# Interface mutations in a minibinder against pyruvate formate-lyase 1-activating enzyme

The target was pyruvate formate-lyase 1-activating enzyme, or a domain of it: MKNLRYRHEEVVWLEVPGEVSLAYHITGCPLRCKGCHSADTWKVGSGKLLTPEHFSKQLQQYKNLITCVLFMGGEWLPEQLLTYLQLAQEADLKTCLYTGFEKEQVPAELLPLLDYLKTGPWIPERGGLDNPTTNQRFISQRSGVLLNHLFHPTLRKE

The starting design was a 66-residue minibinder: SLERRLEEAVEFFKKRGYSYKYNFSKLSDRAKEELRRVLRMFKENQENEEILKIIAEELRKVLEEQ

Structure prediction before any mutation:
Amino acid sequence: MKNLRYRHEEVVWLEVPGEVSLAYHITGCPLRCKGCHSADTWKVGSGKLLTPEHFSKQLQQYKNLITCVLFMGGEWLPEQLLTYLQLAQEADLKTCLYTGFEKEQVPAELLPLLDYLKTGPWIPERGGLDNPTTNQRFISQRSGVLLNHLFHPTLRKE
Amino acid sequence: SLERRLEEAVEFFKKRGYSYKYNFSKLSDRAKEELRRVLRMFKENQENEEILKIIAEELRKVLEEQ
């Protein structure tokens, strides 16, 4: 049985607008859309094993800080990811997935368990969510509303 | 006020070895909104040292946005 593994577990404040998220940077992505990167050299067997016991312990430890769990990747193991999304919802946390796939390529069983979804491969010349030219989409799954504007900087004093 | 709440948090973390450099009047509206979130979490977590470390580092990031 293949299990989710992660390179980083961290609390992030900006990646899901309006939420404080416990983020897992999932390893082992099978995508070749940016396959020129060294990502291929670290993916097989890399990272720490994610377990339901560890995950639930971390959710309890951070319950007074976090409002959301963010998975950066992991949709290629949908049965495993489904388990963790369910655990997050049982802990009254919102859920978010960052994927390099388009939404139509995301396993359909995951979609009802997501409050937020970021889709689209990284295309360097189009930039990320903070850039109006981006191909990437950040969507509230509950309302269907595109939220990319929440990543754009306001006027700055410089 | 937001500035007073910030001063209280900065003094609290100074006793724990953190140091912050900032100019409150130069914080952007976006930075002030993030600061409000950080200070709310600070107030709600004053008994949790591991969470306080996370908050201290986020406070530094928000204040040192240039």
């Amino acid at each position: 049985m293949k299990n989710l593994r992660y390179r980083h577990e961290e609390v992030v404040w900006l990646e899901v607008p309006g939420e404080v998220s416990l983020a897992y940077h999932i390893t082992g992505c099978p995508l070749r859309c940016k396959g020129c990167h060294s990502a291929d050299t670290w993916k097989v067997g890399s990272g720490k094993l994610l377990t339901p016991e560890h995950f639930s312990k971390q959710l309890q430890q951070y319950k007074n800080l976090i409002t959301c769990v963010l998975f950066m990747g992991g949709e290629w193991l949908p049965e495993q990811l489904l388990t963790y999304l369910q655990l997050a919802q049982e802990a009254d946390l919102k859920t978010c997935l960052y994927t390099g796939f388009e939404k139509e390529q995301v396993p359909a069983e995951l979609l009802p368990l997501l409050d937020y979804l970021k889709t689209g491969p990284w295309i360097p010349e189009r930039g990320g969510l903070d850039n109006p030219t981006t191909n990437q989409r950040f969507i509230s799954q509950r309302s269907g509303v595109l939220l990319n504007h929440l990543f754009h900087p306001t006027l700055r004093k410089e | 006020s937001l500035e007073r709440r910030l001063e209280e948090a900065v003094e609290f973390f100074k006793k724990r070895g953190y140091s912050y450099k900032y100019n409150f009047s130069k914080l952007s509206d976006r930075a002030k909104e993030e600061l409000r979130r950080v200070l709310r979490m600070f107030k709600e977590n004053q008994e949790n040292e591991e969470i306080l470390k996370i908050i201290a580092e986020e406070l530094r990031k928000v204040l040192e946005e240039q």

The site combined target loops bearing W13, L14, E19 and H152 with a helical patch formed by Y62, N64 and L65. From binder helix 2, E34 lay against target L14, V38 and M41 met target W13, and R30 and R37 hydrogen-bonded to the target backbone. In the following binder loop, N45 engaged target N64. Helix 3 placed I51 and I54 against target Y62 and L65, and E58 against target W13.

All structures and effects on binding were computed predictions, not measurements. Each round mutated the parent sequence, meaning the best design up to that point.

## Round 1

The combination R30->Q, N48->M and I54->L ranked far lower than the starting design. Binder R30 had hydrogen-bonded to the backbone of target H152, N48 had grazed target Q61, and I54 had rested on target V11, Y62 and L65. The variant could not be placed reliably, and no single mutation could be blamed.

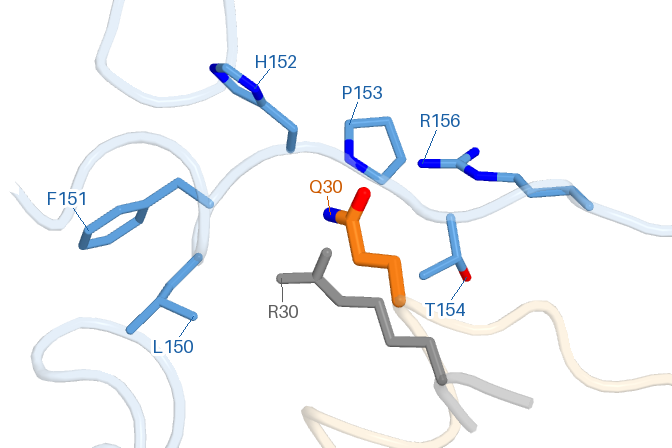
R30->Q overlaid on the parent's pose near target F151 and H152, with the old side chain gray, the new one orange and target residues blue. Only one of the repeated predictions is pictured each time, with dashes for its possible hydrogen bonds; some don't hold up in repeat predictions, and the text doesn't count them.

## Round 2

With K26->Q, S28->L and R37->K, predicted affinity decreased sharply, and the binding mode became uncertain. Of these binder residues, only R37 had made steady contact, hydrogen-bonding to the backbone of target W13 and E19. Lysine may not reproduce the bridging geometry of arginine, although the loop mutations could equally have been responsible.

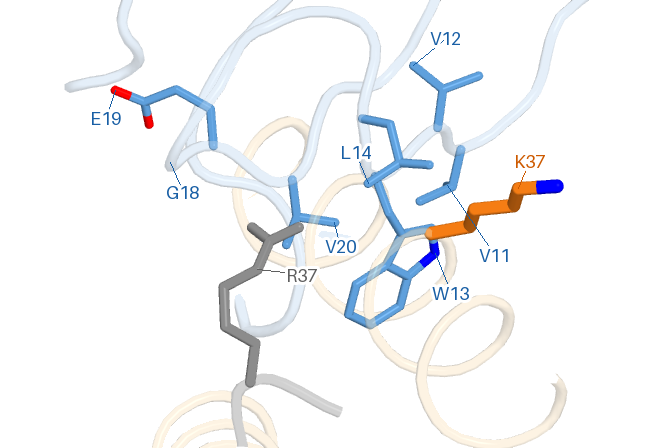
R37->K superimposed on the parent's pose, beside target W13, G18 and E19.

## Round 3

Pairing S28->D with E58->N gave a much lower rank. Binder S28 had no stable partner, whereas E58 had lain against target W13. The shorter asparagine might have fallen short of the indole ring, but there was no dependable model of the complex to confirm this.

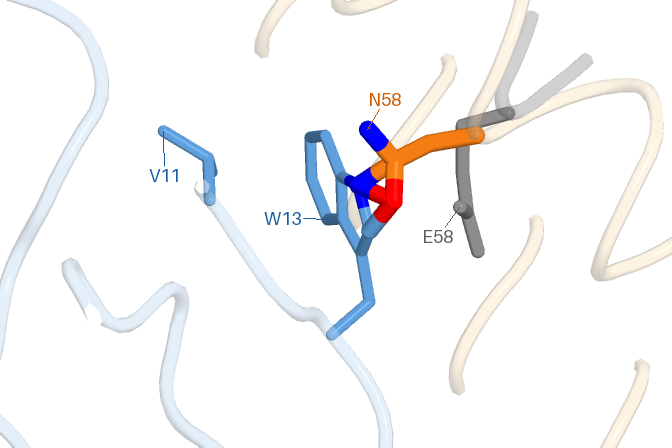
E58->N with target V11 and W13.

## Round 4

On its own, E58->M decreased predicted affinity. Methionine still met target W13, but the binder shifted. Binder V38 and M41 lost their packing against that tryptophan, and R37 lost its hydrogen bond to the tryptophan's backbone. Binder I54 and E57 moved onto the same residue, while M41 reached target V20. The new contacts apparently did not compensate for those lost by helix 2.

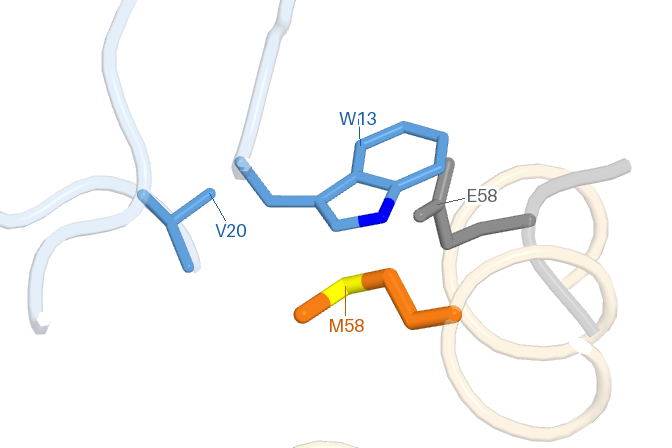
E58->M with target W13 and V20.

## Round 5

The I51->W variant ranked far below the parent sequence. Binder I51 had nestled against target Y62 and L65, and with tryptophan there no convincing arrangement emerged. Although this patch is hydrophobic, an indole was probably too bulky for the space.

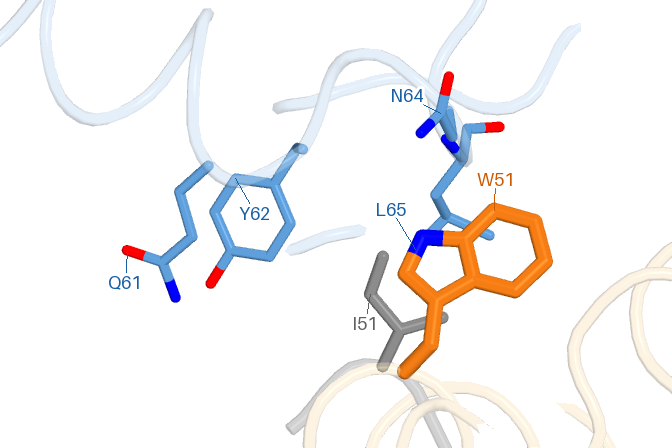
I51->W beside target Y62, N64 and L65.

## Round 6

R30->I left predicted affinity essentially unchanged and was not kept. The arginine's hydrogen bond to the backbone of target H152 gave way to isoleucine packing against target L155. A nonpolar contact thus seemed able to stand in for a polar one along this loop.

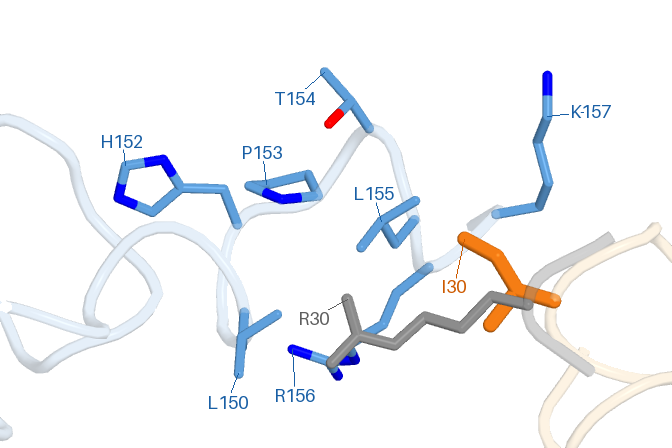
R30->I near target H152, T154 and L155.

## Round 7

A large decrease in predicted affinity followed N45->T. Binder N45 had both leaned on target N64 and hydrogen-bonded to its backbone, whereas the variant had no well-defined position. Threonine is also polar, but its short, branched side chain probably could not match the reach of the amide.

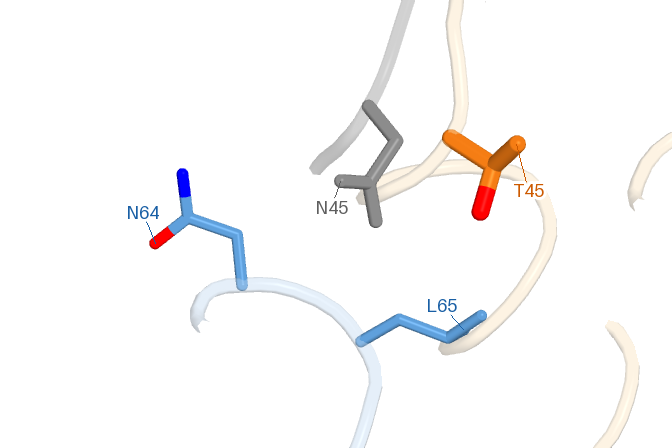
N45->T with target N64 and L65.

## Round 8

The single mutation S28->M ranked far lower. Binder S28 had made no persistent contact with the target, and the variant yielded no reliable complex, so the contacts did not explain the result. An effect on the shape of the binder's own loop was one possibility.

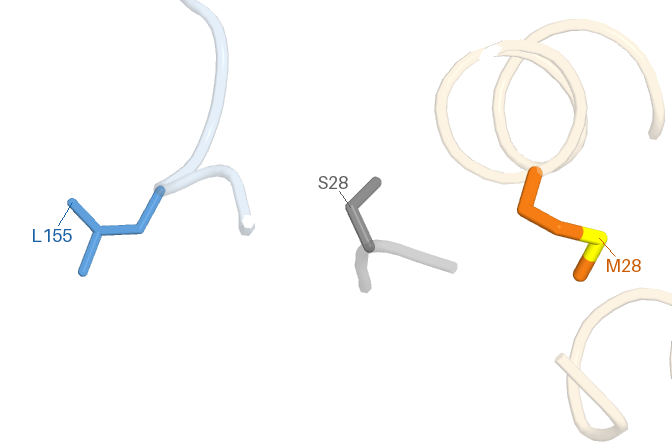
S28->M overlaid on the parent's pose, near target L155.

## Round 9

Together, N45->L, I54->W and E58->F greatly decreased predicted affinity. Leucine removed the amide that had bonded to target N64. Large rings replaced binder I54, previously against target V11, Y62 and L65, and binder E58, previously against target W13. Either crowding or the missing hydrogen bond could explain why no trustworthy placement was found.

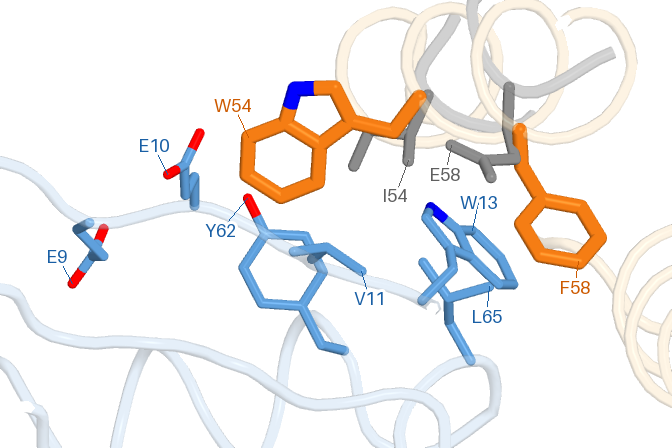
I54->W and E58->F among target V11, W13, Y62 and L65.

## Round 10

The variant carrying S25->A, E50->R and E58->M ranked lower. Binder S25 had lacked a regular partner, E50 had only brushed target Q61 and Y62, and E58 had contacted target W13. The new contacts were uncertain. Since E58->M had been unfavorable alone, the result said little about reversing the charge at position 50.

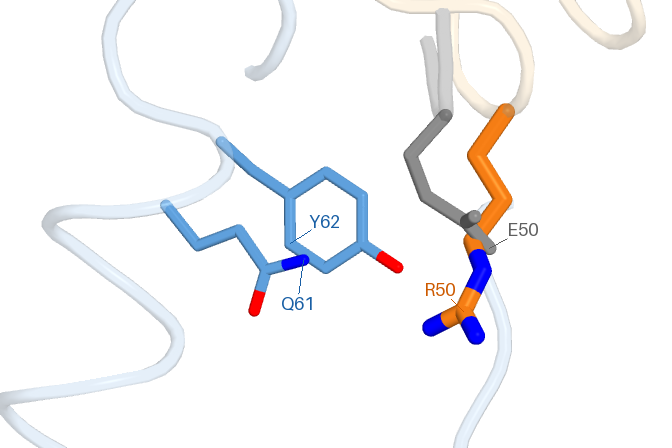
E50->R beside target Q61 and Y62.

## Round 11

Predicted affinity fell steeply with M41->W and N45->Q, and the binder's position was unresolved. Binder M41 had lain between target W13 and L65, where a rigid indole may not have fitted. Glutamine kept the amide of binder N45 but added a methylene, perhaps misaligning it with the backbone of target N64.

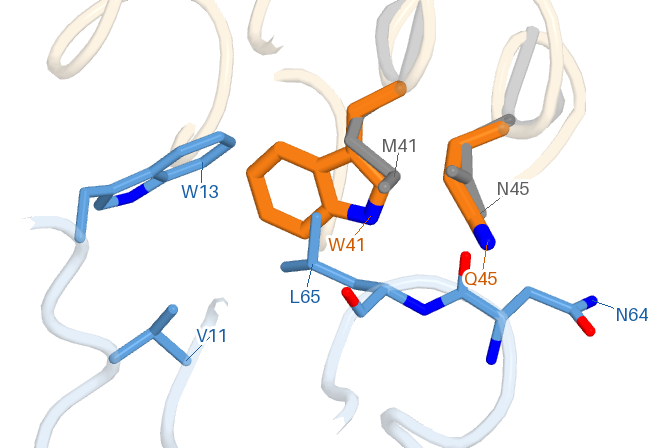
M41->W and N45->Q superimposed on the parent's pose, with target W13, N64 and L65.

## Round 12

Combining N45->Q, E50->H and E58->K put the design far below the parent sequence, without a credible binding mode. The original residues had, respectively, bonded to target N64, skimmed target Q61 and Y62, and rested on target W13. The result was consistent with a need for asparagine at binder position 45, but did not isolate it.

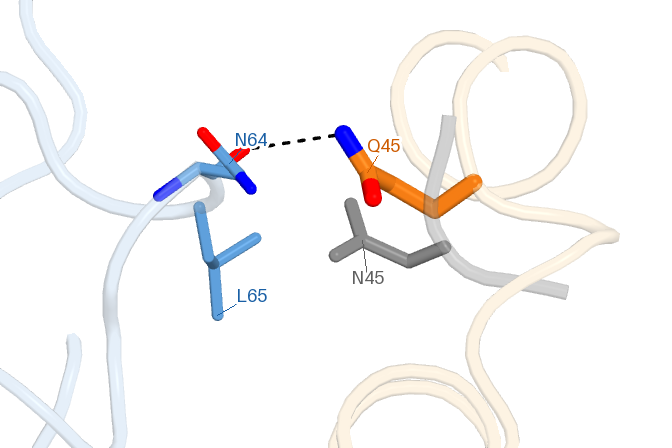
N45->Q next to target N64 and L65.

## Round 13

R30->T with N45->L ranked much lower and gave no dependable complex. The pair removed the binder side chains that had hydrogen-bonded to the backbone of target H152 and N64. Because position 30 had tolerated isoleucine, the loss of the asparagine was the likelier cause.

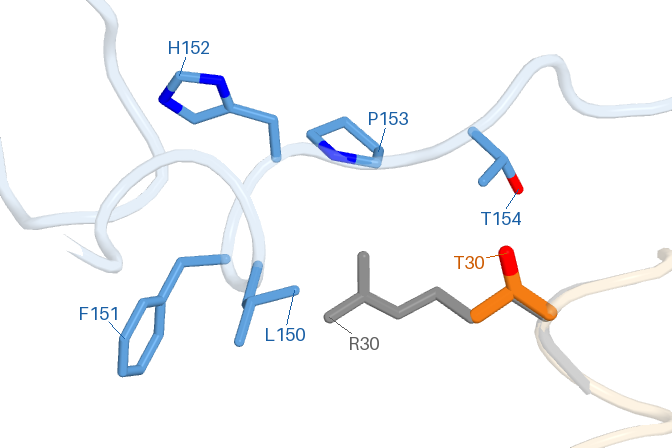
R30->T overlaid on the parent's pose, near target F151, H152 and P153.

## Round 14

For R30->K and I51->L, the decrease in predicted affinity was large. Binder R30 had bonded to target H152 and I51 had fitted against target Y62 and L65, but their replacements could not be located with confidence. Charge and hydrophobicity were both conserved, which suggested that side-chain shape mattered at one or both positions.

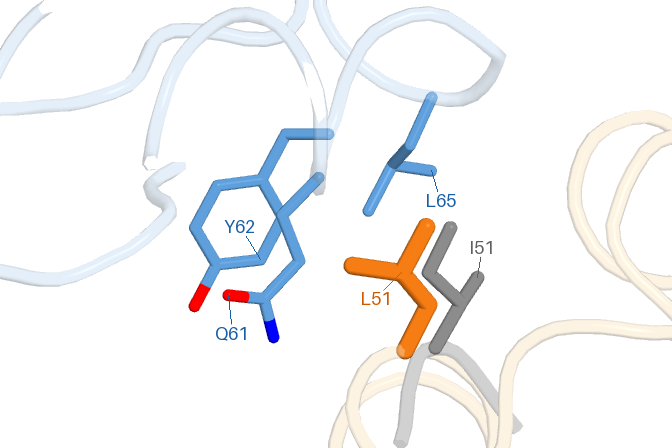
I51->L with target Q61, Y62 and L65.

## Round 15

D29->Y and R37->L increased predicted affinity, and this variant replaced the starting design as the parent sequence. Binder D29 had made no lasting contact, whereas Y29 lay against target T154. At binder position 37, hydrogen bonds to the backbone of target W13 and E19 were exchanged for leucine packing against W13, E19 and V20.

Elsewhere, binder M41 gained contact with target V20 and binder I55 with target L65, while binder I54 left target V11. Broader nonpolar contact plausibly outweighed the lost hydrogen bonds, although neither mutation was tested alone.

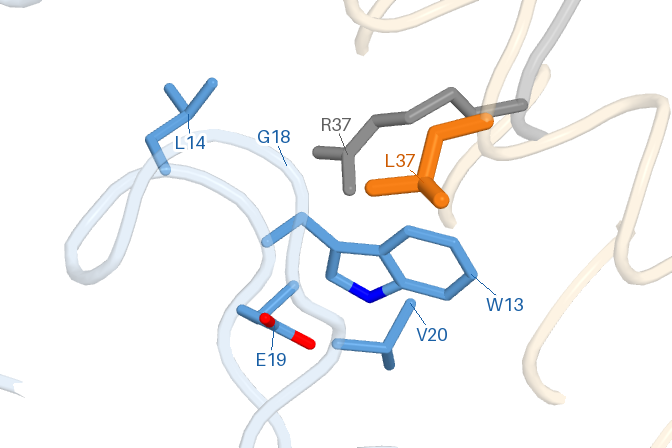
R37->L among target W13, G18, E19 and V20.

## Round 16

The M41->A variant ranked higher than the new parent sequence and was carried forward. Methionine had touched target W13, V20 and L65; alanine retained only W13, and binder L37 also lost target V20. These reduced contacts did not account for the gain. A small residue that favors helices may have let helix 2 sit more comfortably against the tryptophan, an idea compatible with the poor showing of the variant containing M41->W.

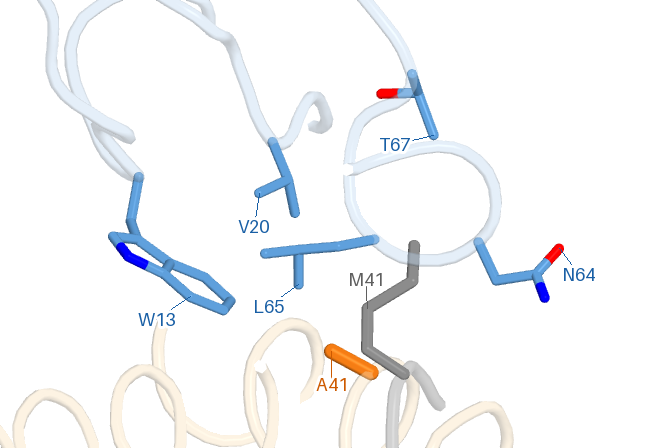
M41->A with target W13, V20 and L65.

## Round 17

Introducing E34->Q, L37->F and A41->L decreased predicted affinity sharply and left the placement in doubt. In the parent sequence, all three binder residues had contacted target W13, with E34 also meeting target L14 and L37 meeting target G18. Enlarging positions 37 and 41 together may have overfilled this region, though an effect of the glutamine could not be excluded.

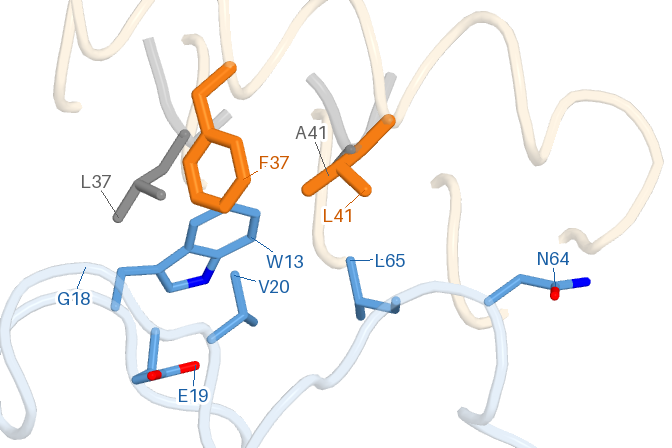
L37->F and A41->L near target W13, G18, V20 and L65.

## Round 18

The set R30->A, E33->Q and V38->L ranked far lower. Binder R30, by then hydrogen-bonded to the backbone of target F151, became an alanine that scarcely reached target L14. Position 33 had no steady partner before or after. Binder L38 kept the valine's contact with target W13, but the binder moved and its E34 parted from target L14. The lost hydrogen bond, the larger leucine or both may have caused the displacement.

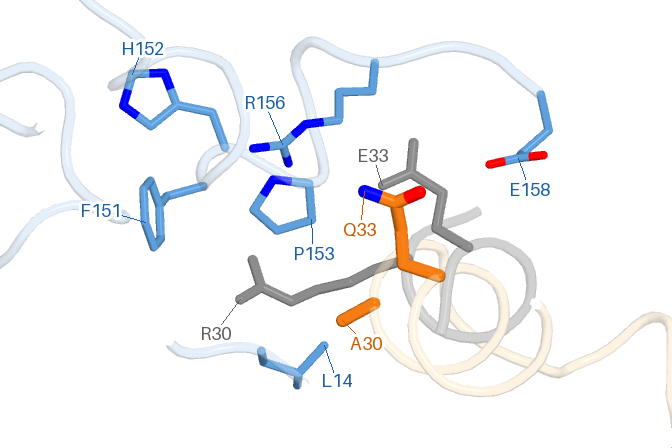
R30->A and E33->Q with target L14, F151 and H152.

## Round 19

With L27->E, E34->H and E44->K, predicted affinity increased, and all three were retained. Binder L27 had lacked consistent contact, whereas E27 lightly touched target L155, R156 and K157, where its negative charge may have complemented the basic side chains. Binder H34 kept the glutamate's contact with target L14 but not with W13, and K44, like E44, only grazed target N64. The contact changes were small, and the gain could not be assigned to one mutation.

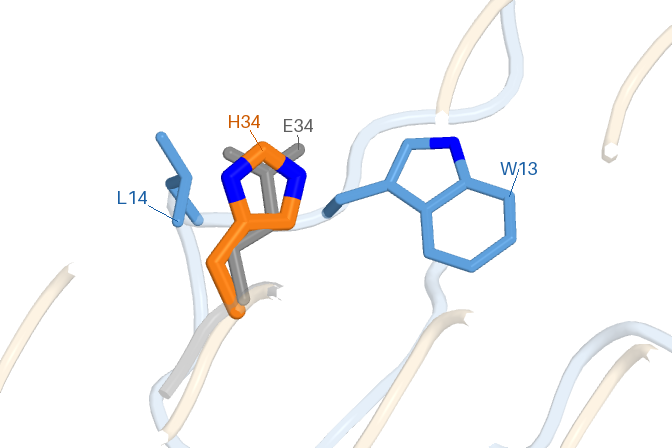
E34->H beside target W13 and L14.

## The final design and the preferences of the site

The best design was the product of round 19: SLERRLEEAVEFFKKRGYSYKYNFSKESYRAKEHLRLVLRAFKKNQENEEILKIIAEELRKVLEEQ

It carried L27->E, D29->Y, E34->H, R37->L, M41->A and E44->K. It ranked far higher than the starting design, and its interface was predicted with confidence.

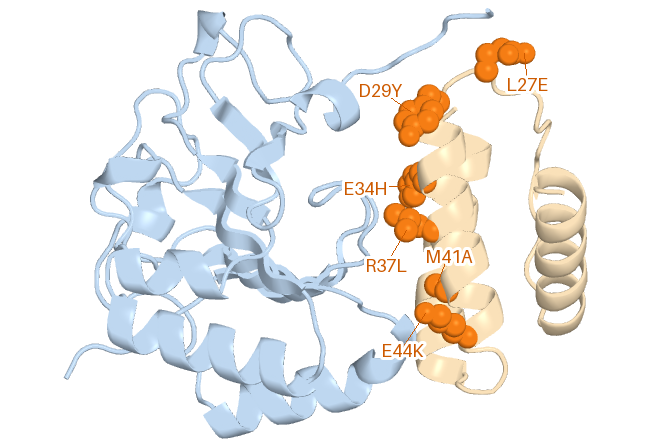
The whole final complex, with the target pale blue, the binder pale orange and side chains that differ from the start as orange spheres.

The predictions favored compact side chains around target W13 and the neighboring hydrophobic patch. Binder V38 and A41 met the tryptophan, together with E58, where glutamate was preferred to methionine. Alanine at position 41 was the only improvement demonstrated in isolation. Nearby, binder L37 covered target G18 and V20, and binder H34 lay on target L14. On helix 3, the branched aliphatic residues I51, I54 and I55 gathered around target L65, with I51 also reaching target Y62.

Polar side chains around this core engaged the target backbone. Binder N45 bonded to target N64, and every variant that replaced it ranked far lower. Binder R40 bonded to target G18, and binder R30 to target L14 and L150 while lying against L14 and F151, although isoleucine had served about as well at position 30 in the starting design. Binder E27, Y29, H34, L37 and K44 were favored only as parts of combinations.

The predictions argued against added bulk, most directly tryptophan at binder position 51 and methionine at loop position 28, and less certainly phenylalanine at 37 or larger residues at 38, 41 and 54. Overall, they favored a binder with a small residue at 41, medium-sized aliphatic residues at 37, 38, 51, 54 and 55, and S28, N45 and E58 left in place.